Designing a helical minibinder for a Mammaliicoccus acetyltransferase

A tyrosine, with its broad ring and polar tip, sits at the end of a helix in this target, a GNAT family N-acetyltransferase from Mammaliicoccus. The same helix displays both hydrophobic and charged side chains. All structures here are computer models, and the binding outcomes are predictions drawn from them, not measurements.

Target sequence: MIEFKQIRDESTLYEISQMAAAYFKREDQSTKVAESLEFEAIKRSLAYEESVVFGALDNQKCIGFIWAKFDNKDNEVKVYNLFVSESYRNNKIAAKLKKKLETWAIDKGASSIVSTVHAQNKSMLHINESMGYETEKYIMRKHLF

Starting binder, 87 residues: GKLSKDAQELLPLLTSRAIDFVKENNGDEVDFDELDKVEQKALELQEKNKGDLDKFLDEIKKDISDVKNKDELIKMFDSIADTVRRV

A model of the two together, with the target as the first chain:
């Protein structure tokens, strides 16, 4: 049974940081440095800005998360990270995490939620479209070497 | 003791991120140019005292002793040091 809840405890936040580091790390960066950077960023965010982390837990083990902040200036929620462990990947886990975030965003009075999706992540694009997201812009790169 | 290789790599990264966070969350209450100077001095002292966290902390705390937000910056550097020591 997968439980979806807001995460506030350091143990689960560190687990989330390890997942984020393993997935998003730079190839030239040590694992410990990457994990520490993610952990500090999440803890600072939760302590000093209006932000939230929702986790998906399978028997108390975190297998996915969404981390976002409310930007009062723009009246919008900005997603920092969304990740679901590879062995648990289906539209239901990511969609349920995004639904928890929607409820939180509505309670904050946000007018929109903003999320960045890699162009090659077709499954996440489909999830976002089915949940009412619209594409706003493209980031395009030309390699000179 | 000296910091591990990972801790030495982490220290300047956490310093820059912490300064950026202070700028973003304190807005008009802090002097951005002053924070830029603090960041640059901290990075210089970290390189000068590579691996010697206590010496870096002693020197940066003296260097910022007359900075407007001294107490907040000291708390920030102490927090970074606690994180780095665990690595």
């Amino acid at each position: 049974m997968i439980e979806f809840k807001q995460i506030r405890d350091e143990s689960t936040l560190y687990e989330i940081s390890q997942m984020a580091a393993a997935y998003f790390k730079r190839e030239d960066q040590s694992t410990k440095v990457a994990e520490s950077l993610e952990f500090e960023a999440i803890k600072r965010s939760l302590a000093y800005e209006e932000s939230v982390v929702f986790g998906a837990l399978d028997n108390q083990k975190c297998i996915g998360f969404i981390w976002a902040k409310f930007d009062n200036k723009d009246n919008e929620v900005k997603v920092y990270n969304l990740f679901v462990s590879e062995s648990y990947r289906n539209n239901k886990i990511a969609a349920k995490l995004k639904k928890k975030l929607e409820t939180w965003a509505i309670d904050k009075g946000a007018s929109s939620i903003v999320s960045t999706v890699h162009a090659q992540n077709k499954s996440m694009l489909h999830i976002n479209e089915s949940m009412g997201y619209e594409t706003e812009k493209y980031i395009m790169r030309k390699h000179l070497f | 003791g000296k910091l591990s290789k990972d801790a030495q790599e982490l220290l300047p990264l956490l310093t820059s991120r912490a300064i950026d966070f202070v700028k973003e969350n304190n807005g008009d209450e802090v002097d951005f140019d002053e924070l830029d100077k603090v960041e640059q001095k901290a990075l210089e002292l970290q390189e000068k005292n590579k691996g010697d966290l206590d010496k870096f902390l002693d020197e940066i705390k003296k260097d910022i002793s007359d900075v407007k937000n001294k107490d907040e910056l000291i708390k920030m550097f102490d927090s970074i040091a606690d994180t780095v020591r665990r690595v």

The starting binder has no reliable placement on the target. It is the initial lead, and each variant is made from, and compared with, the current lead.

Problem: What does K37→R do in binder helix 2?

Solution: Computed binding is about unchanged, and the mutation is dropped. Arginine keeps the positive charge and makes no lasting contact with the target.

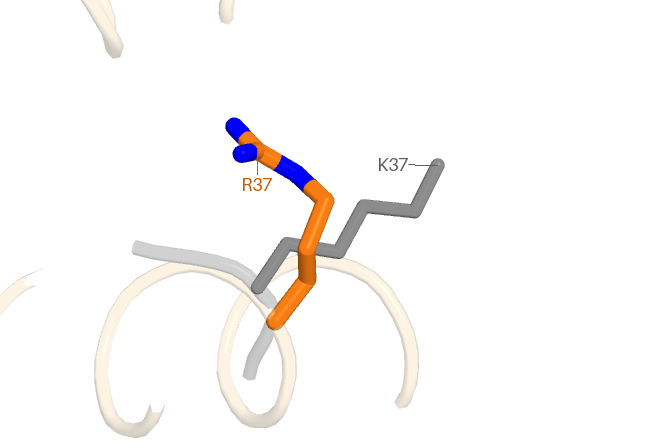
Binder K37→R, with the old side chain gray and the new one orange; target residues, blue in these close-ups, are too distant to be drawn here. Here and below, any dashes link polar atoms that lie close in one sampled model; some don't hold up in repeat predictions, and the text doesn't count them.

Problem: How does D6→E fare in binder helix 1?

Solution: The variant ranks worse and is set aside. Glutamate carries the same charge on a longer side chain, but neither design has a dependable pose, so contacts cannot explain the difference.

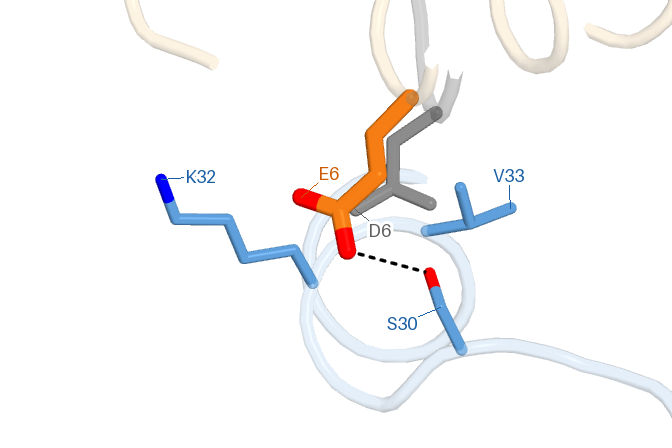
Binder D6→E with target S30, K32 and V33.

Problem: What happens with D6→T at the same position?

Solution: The predicted effect is negative, and the placement remains uncertain. Aspartate stays, having outranked both a longer acid and a neutral, branched side chain.

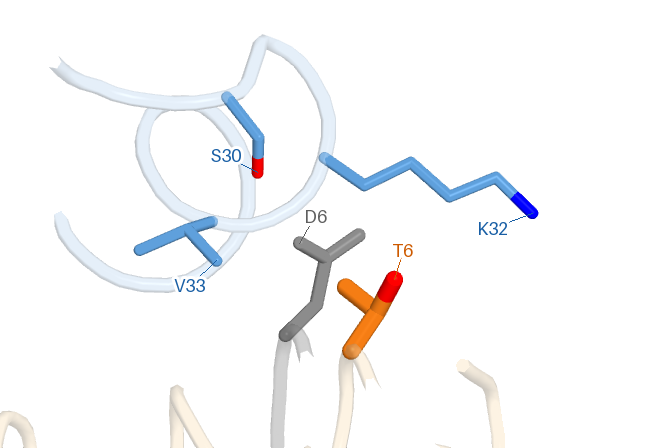
Binder D6→T with target S30, K32 and V33.

Problem: What is the effect of L10→T in helix 1?

Solution: Computed binding goes down, so leucine stays. Threonine is smaller and more polar, which may weaken a hydrophobic face, though there is no trustworthy pose in which to check.

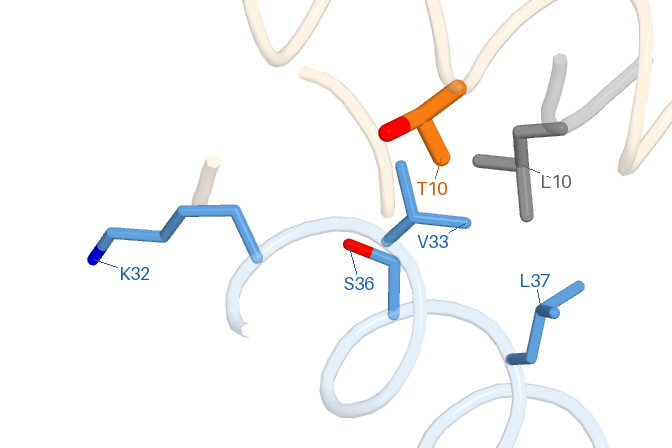
Binder L10→T with target K32, V33, S36 and L37.

Problem: How does the charge reversal D58→K in helix 3 compare?

Solution: It brings a predicted gain and becomes the current lead. The binder now has a defined pose, yet K58 makes no steady contact with the target. The benefit may be indirect, through overall charge or the binder's own fold.

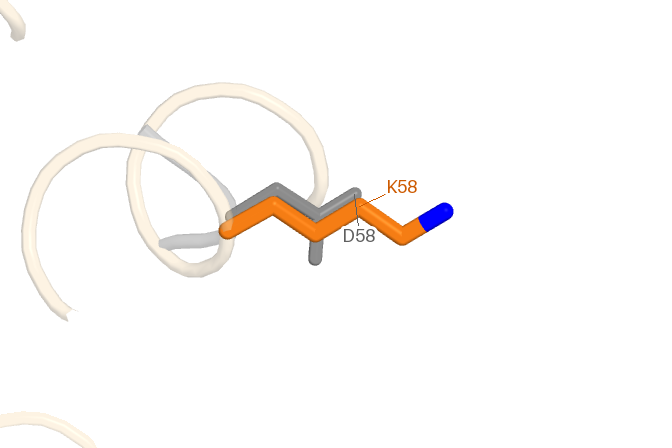
Binder D58→K, with the old binder laid onto the new pose and no target residue close enough to draw.

Problem: What follows from F21→L in helix 1?

Solution: The variant ranks far worse and is discarded. In the current lead, F21 rests against target R44 and Y48, whereas the leucine variant has no reliable pose. A flat aromatic ring probably suits the arginine and tyrosine in a way that leucine cannot match.

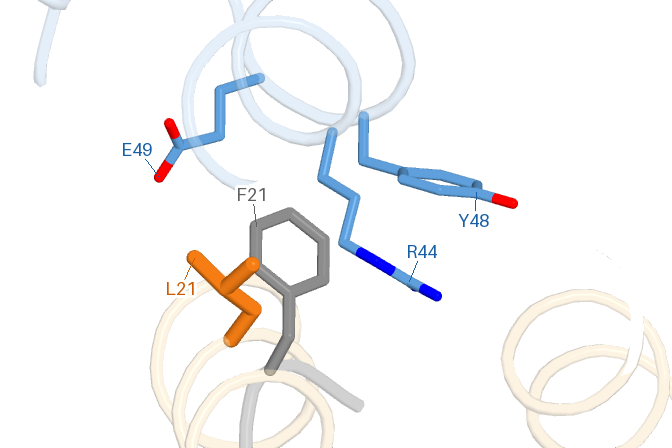
Binder F21→L with target R44, Y48 and E49.

Problem: How does the binder respond to L13→K in helix 1?

Solution: There is a large predicted loss. Binder L13 lies against target L37, and with lysine the placement becomes uncertain. A charge beside that hydrophobic side chain is plausibly costly, and L13 stays.

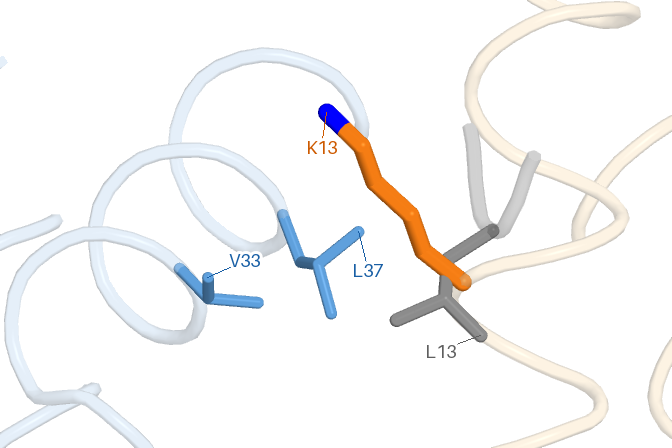
Binder L13→K with target V33 and L37.

Problem: What does the neighboring mutation L14→F do?

Solution: Computed binding falls sharply, so it is not kept. Binder L14 fits against target L37 and E40, but phenylalanine gives no clear pose. Both side chains are hydrophobic, which points to size or shape as the difficulty.

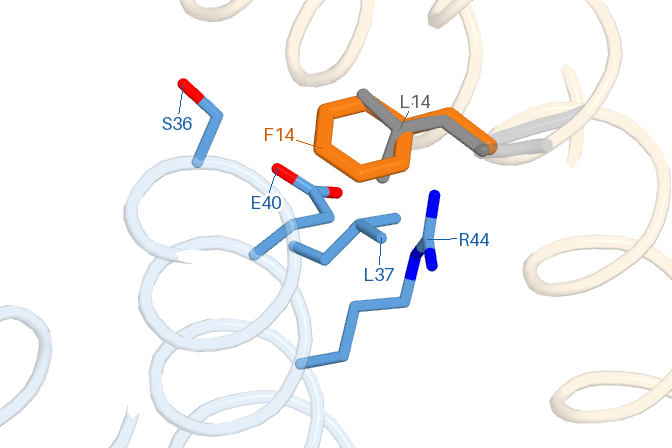
Binder L14→F with target S36, L37, E40 and R44.

Problem: How does D6→N/A18→V/F21→L, all in helix 1, perform?

Solution: It is far inferior by the score, loses the pose and is rejected. In the current lead, D6 hydrogen-bonds to target S30 and touches V33, A18 grazes R44, and F21 meets R44 and Y48. F21→L was very damaging alone and could account for the result, so the other mutations cannot be judged.

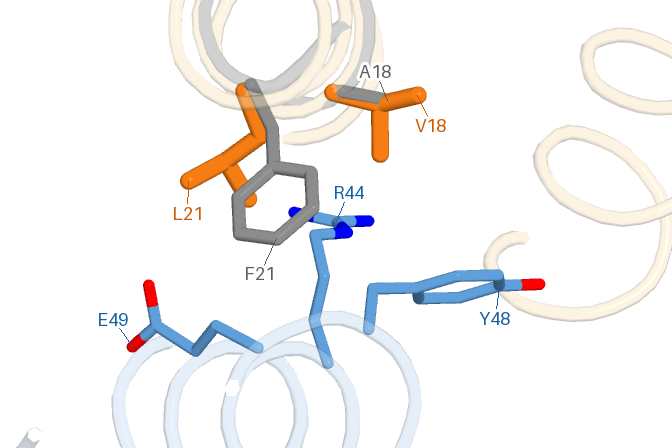
Binder F21→L and A18→V, laid onto the earlier design's pose, with target R44, Y48 and E49.

Problem: What comes of V87→Y at the binder's C-terminus?

Solution: The predicted effect is strongly negative, and valine stays. V87 sits against target K32, while the tyrosine variant finds no settled placement. The larger ring may crowd this edge of the site.

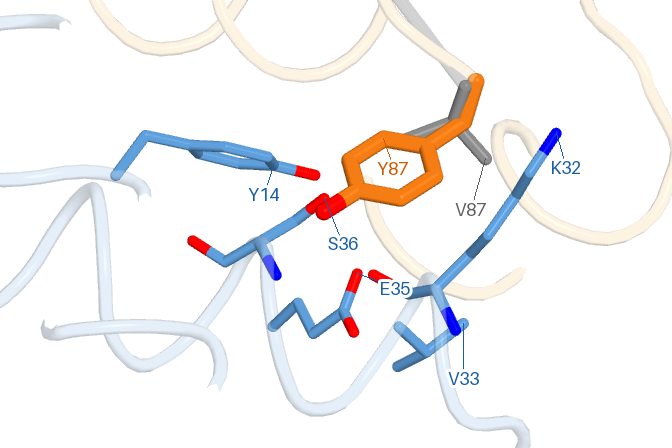
Binder V87→Y, laid onto the earlier design's pose, with target Y14, K32, V33, E35 and S36.

Problem: Where does L10→V in helix 1 rank?

Solution: It ranks better and becomes the current lead. Leucine contacts target S36 and L37, whereas valine contacts V33 and L37. Elsewhere, binder N25 gains a hydrogen bond to the backbone of target Y48, binder E72 reaches Y48, and binder S79 hydrogen-bonds to target K43. Binder L13 loses its contact with L37.

A smaller side chain seems to let the binder settle differently. The similarly shaped threonine ranked worse, suggesting that this position also needs to be nonpolar, although that test preceded D58→K.

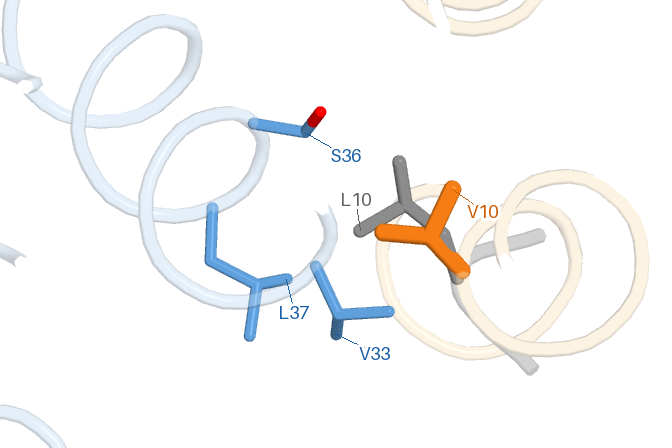
Binder L10→V with target V33, S36 and L37.

Problem: What is the result of L14→R in helix 1?

Solution: Computed binding drops steeply, and the mutation is abandoned. Leucine's contacts with target L37 and E40 give way to an uncertain pose, even though arginine could in principle pair with E40. Together with phenylalanine, this suggests a snug space that disfavors larger side chains.

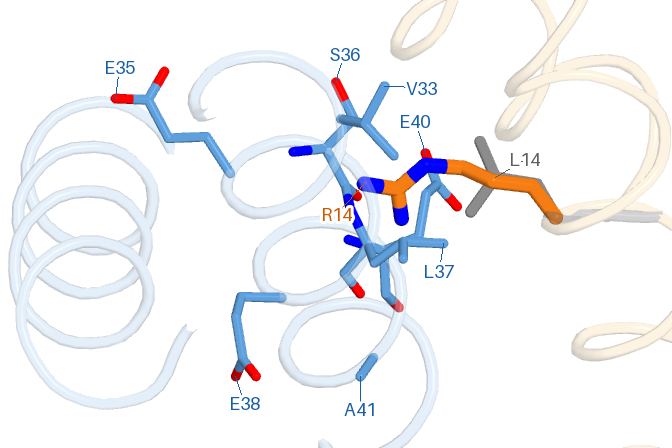
Binder L14→R, laid onto the earlier design's pose, with target V33, E35, S36, L37, E38, E40 and A41.

Problem: What does E72→M do in helix 4?

Solution: It gives a large predicted gain and becomes the current lead. Both side chains lie against target Y48, so the partner stays the same while the chemistry changes. Flexible, nonpolar methionine probably covers the ring without the cost of shielding a charge from water. The gain comes despite binder N25 losing its hydrogen bond to the Y48 backbone.

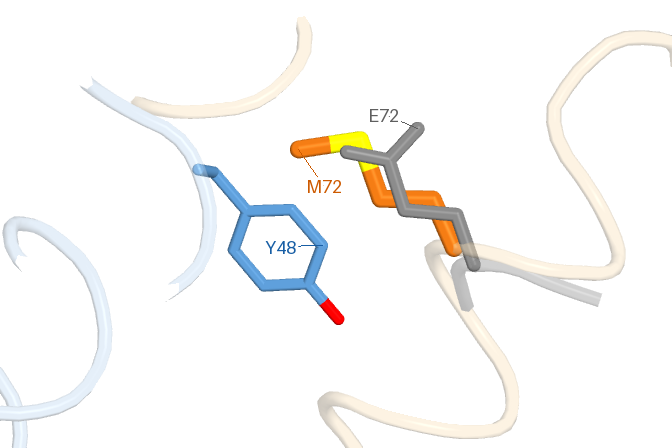
Binder E72→M with target Y48.

Problem: How does P12→V in helix 1 turn out?

Solution: The variant is inferior by the score, so proline stays. Neither residue holds a contact with the target, but binder V10 loses touch with target L37. Proline often bends a helix, and its shape here may help position the neighboring residues.

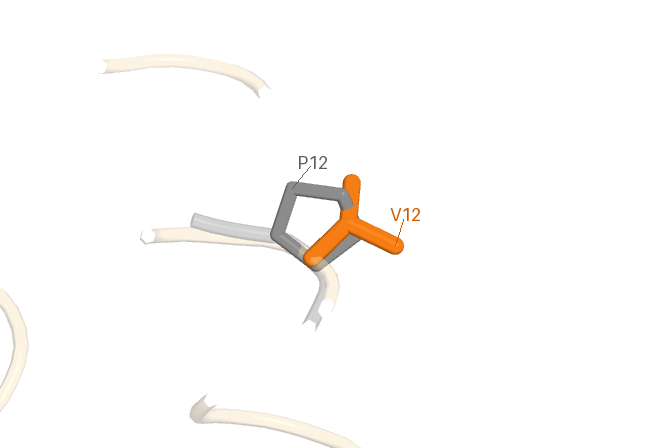
Binder P12→V, with no target residue close enough to draw.

Problem: What is the combined effect of T15→I/R17→N/N25→K in helix 1?

Solution: Computed binding goes up, and the current lead takes on all three mutations. Position 15 has no steady target contact before or after. R17 rests on target L37, while the shorter N17 only brushes L37 and R44. N25 just grazes target E49, whereas K25 lies against it.

Lysine near a glutamate is a plausible benefit, as is removing a positive charge near target R44. No variant separates the mutations, so the credit belongs to the set.

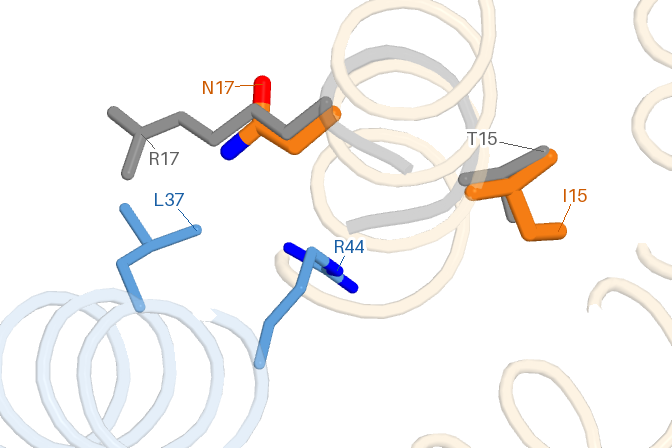
Binder R17→N and T15→I with target L37 and R44.

Problem: How does M76→Q in helix 4 compare?

Solution: The ranking is essentially level, and methionine stays. M76 packs against target R44 and Y48, while glutamine hydrogen-bonds to both. Binder V10, L13 and L14 gain contacts with target K32, V33 and S36, respectively. Meanwhile, binder D6 loses its links to S30 and V33, and V10 leaves L37. These exchanges appear to balance, so new hydrogen bonds need not raise predicted binding.

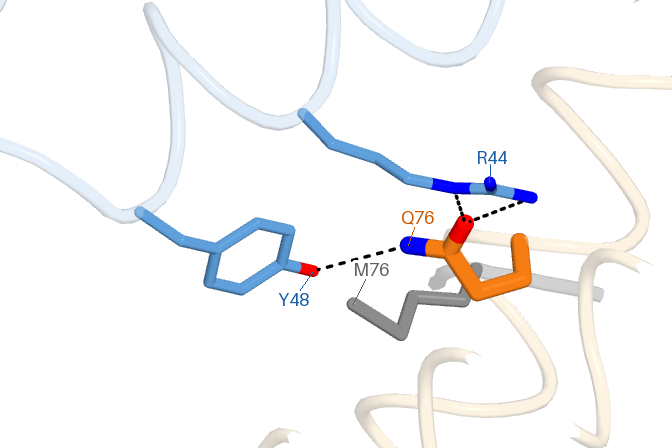
Binder M76→Q with target R44 and Y48.

Problem: What happens with F21→Q in helix 1?

Solution: The predicted loss is large, and phenylalanine is retained. F21 now contacts target R44, Y48 and E49, and glutamine leaves the binder without a reliable pose. Both an aliphatic and a polar replacement rank far worse, supporting the inference that the ring itself matters.

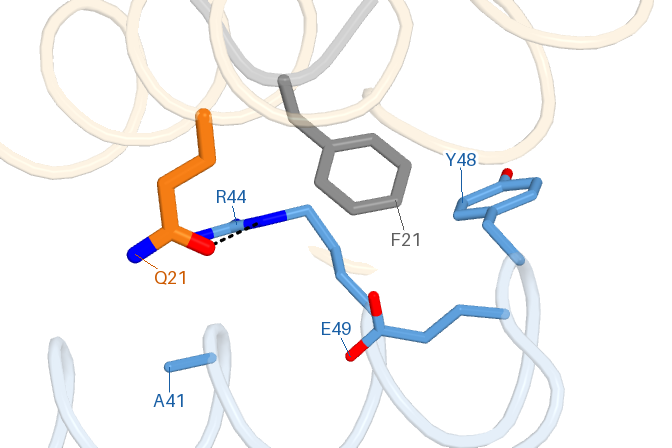
Binder F21→Q with target A41, R44, Y48 and E49.

Problem: What does Q46→I do in helix 2?

Solution: Computed binding holds about steady, and the mutation is not adopted. Neither side chain has a persistent target contact, so the added hydrophobic surface has no evident partner there.

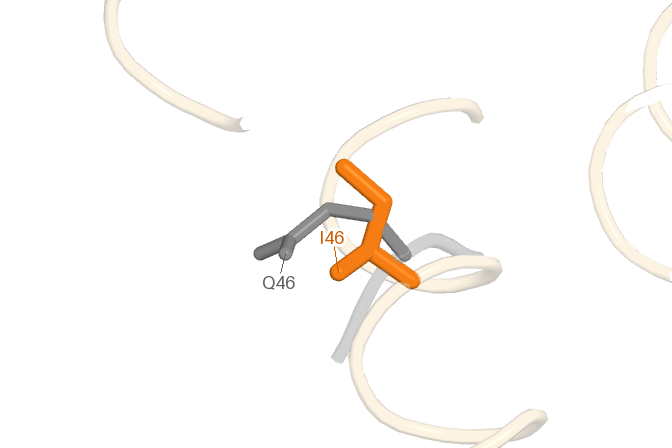
Binder Q46→I, with no target residue close enough to draw.

The best design overall carries L10→V/T15→I/R17→N/N25→K/D58→K/E72→M. It ranks far better than the start and has a confidently predicted interface formed by helices 1 and 4.

Final binder: GKLSKDAQEVLPLLISNAIDFVKEKNGDEVDFDELDKVEQKALELQEKNKGDLDKFLKEIKKDISDVKNKDMLIKMFDSIADTVRRV

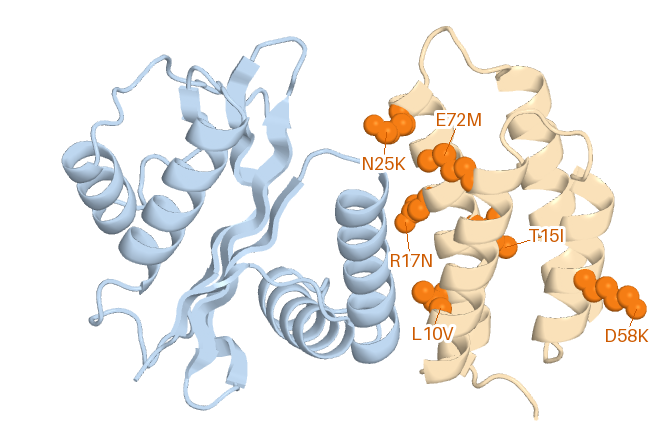
The whole final complex, with the target pale blue, the binder pale orange and side chains that differ from the start as orange spheres.

The predictions favor a binder that covers target Y48 and R44 with an aromatic ring at position 21, supported by an uncharged methionine at 72 against Y48. Binder position 76 accepts methionine or glutamine. Around target V33 and L37, they favor modest aliphatic side chains, with valine at binder position 10 and leucine at 14.

Polar and charged residues complete the modeled interface. Binder D6 hydrogen-bonds to target S30, binder K25 lies against target E49, and binder S79 and T83 hydrogen-bond to target E40 and K43. Binder R86 forms a salt bridge with target E10 and, like T83, rests on F39. Positions 25, 79, 83 and 86 were never varied individually, so their contributions are less certain.

The predictions argue against replacing binder F21, enlarging L14 or V87, putting lysine at 13 or threonine at 10, and swapping out D6. They also favor K58 and P12, although neither makes a steady contact with the target.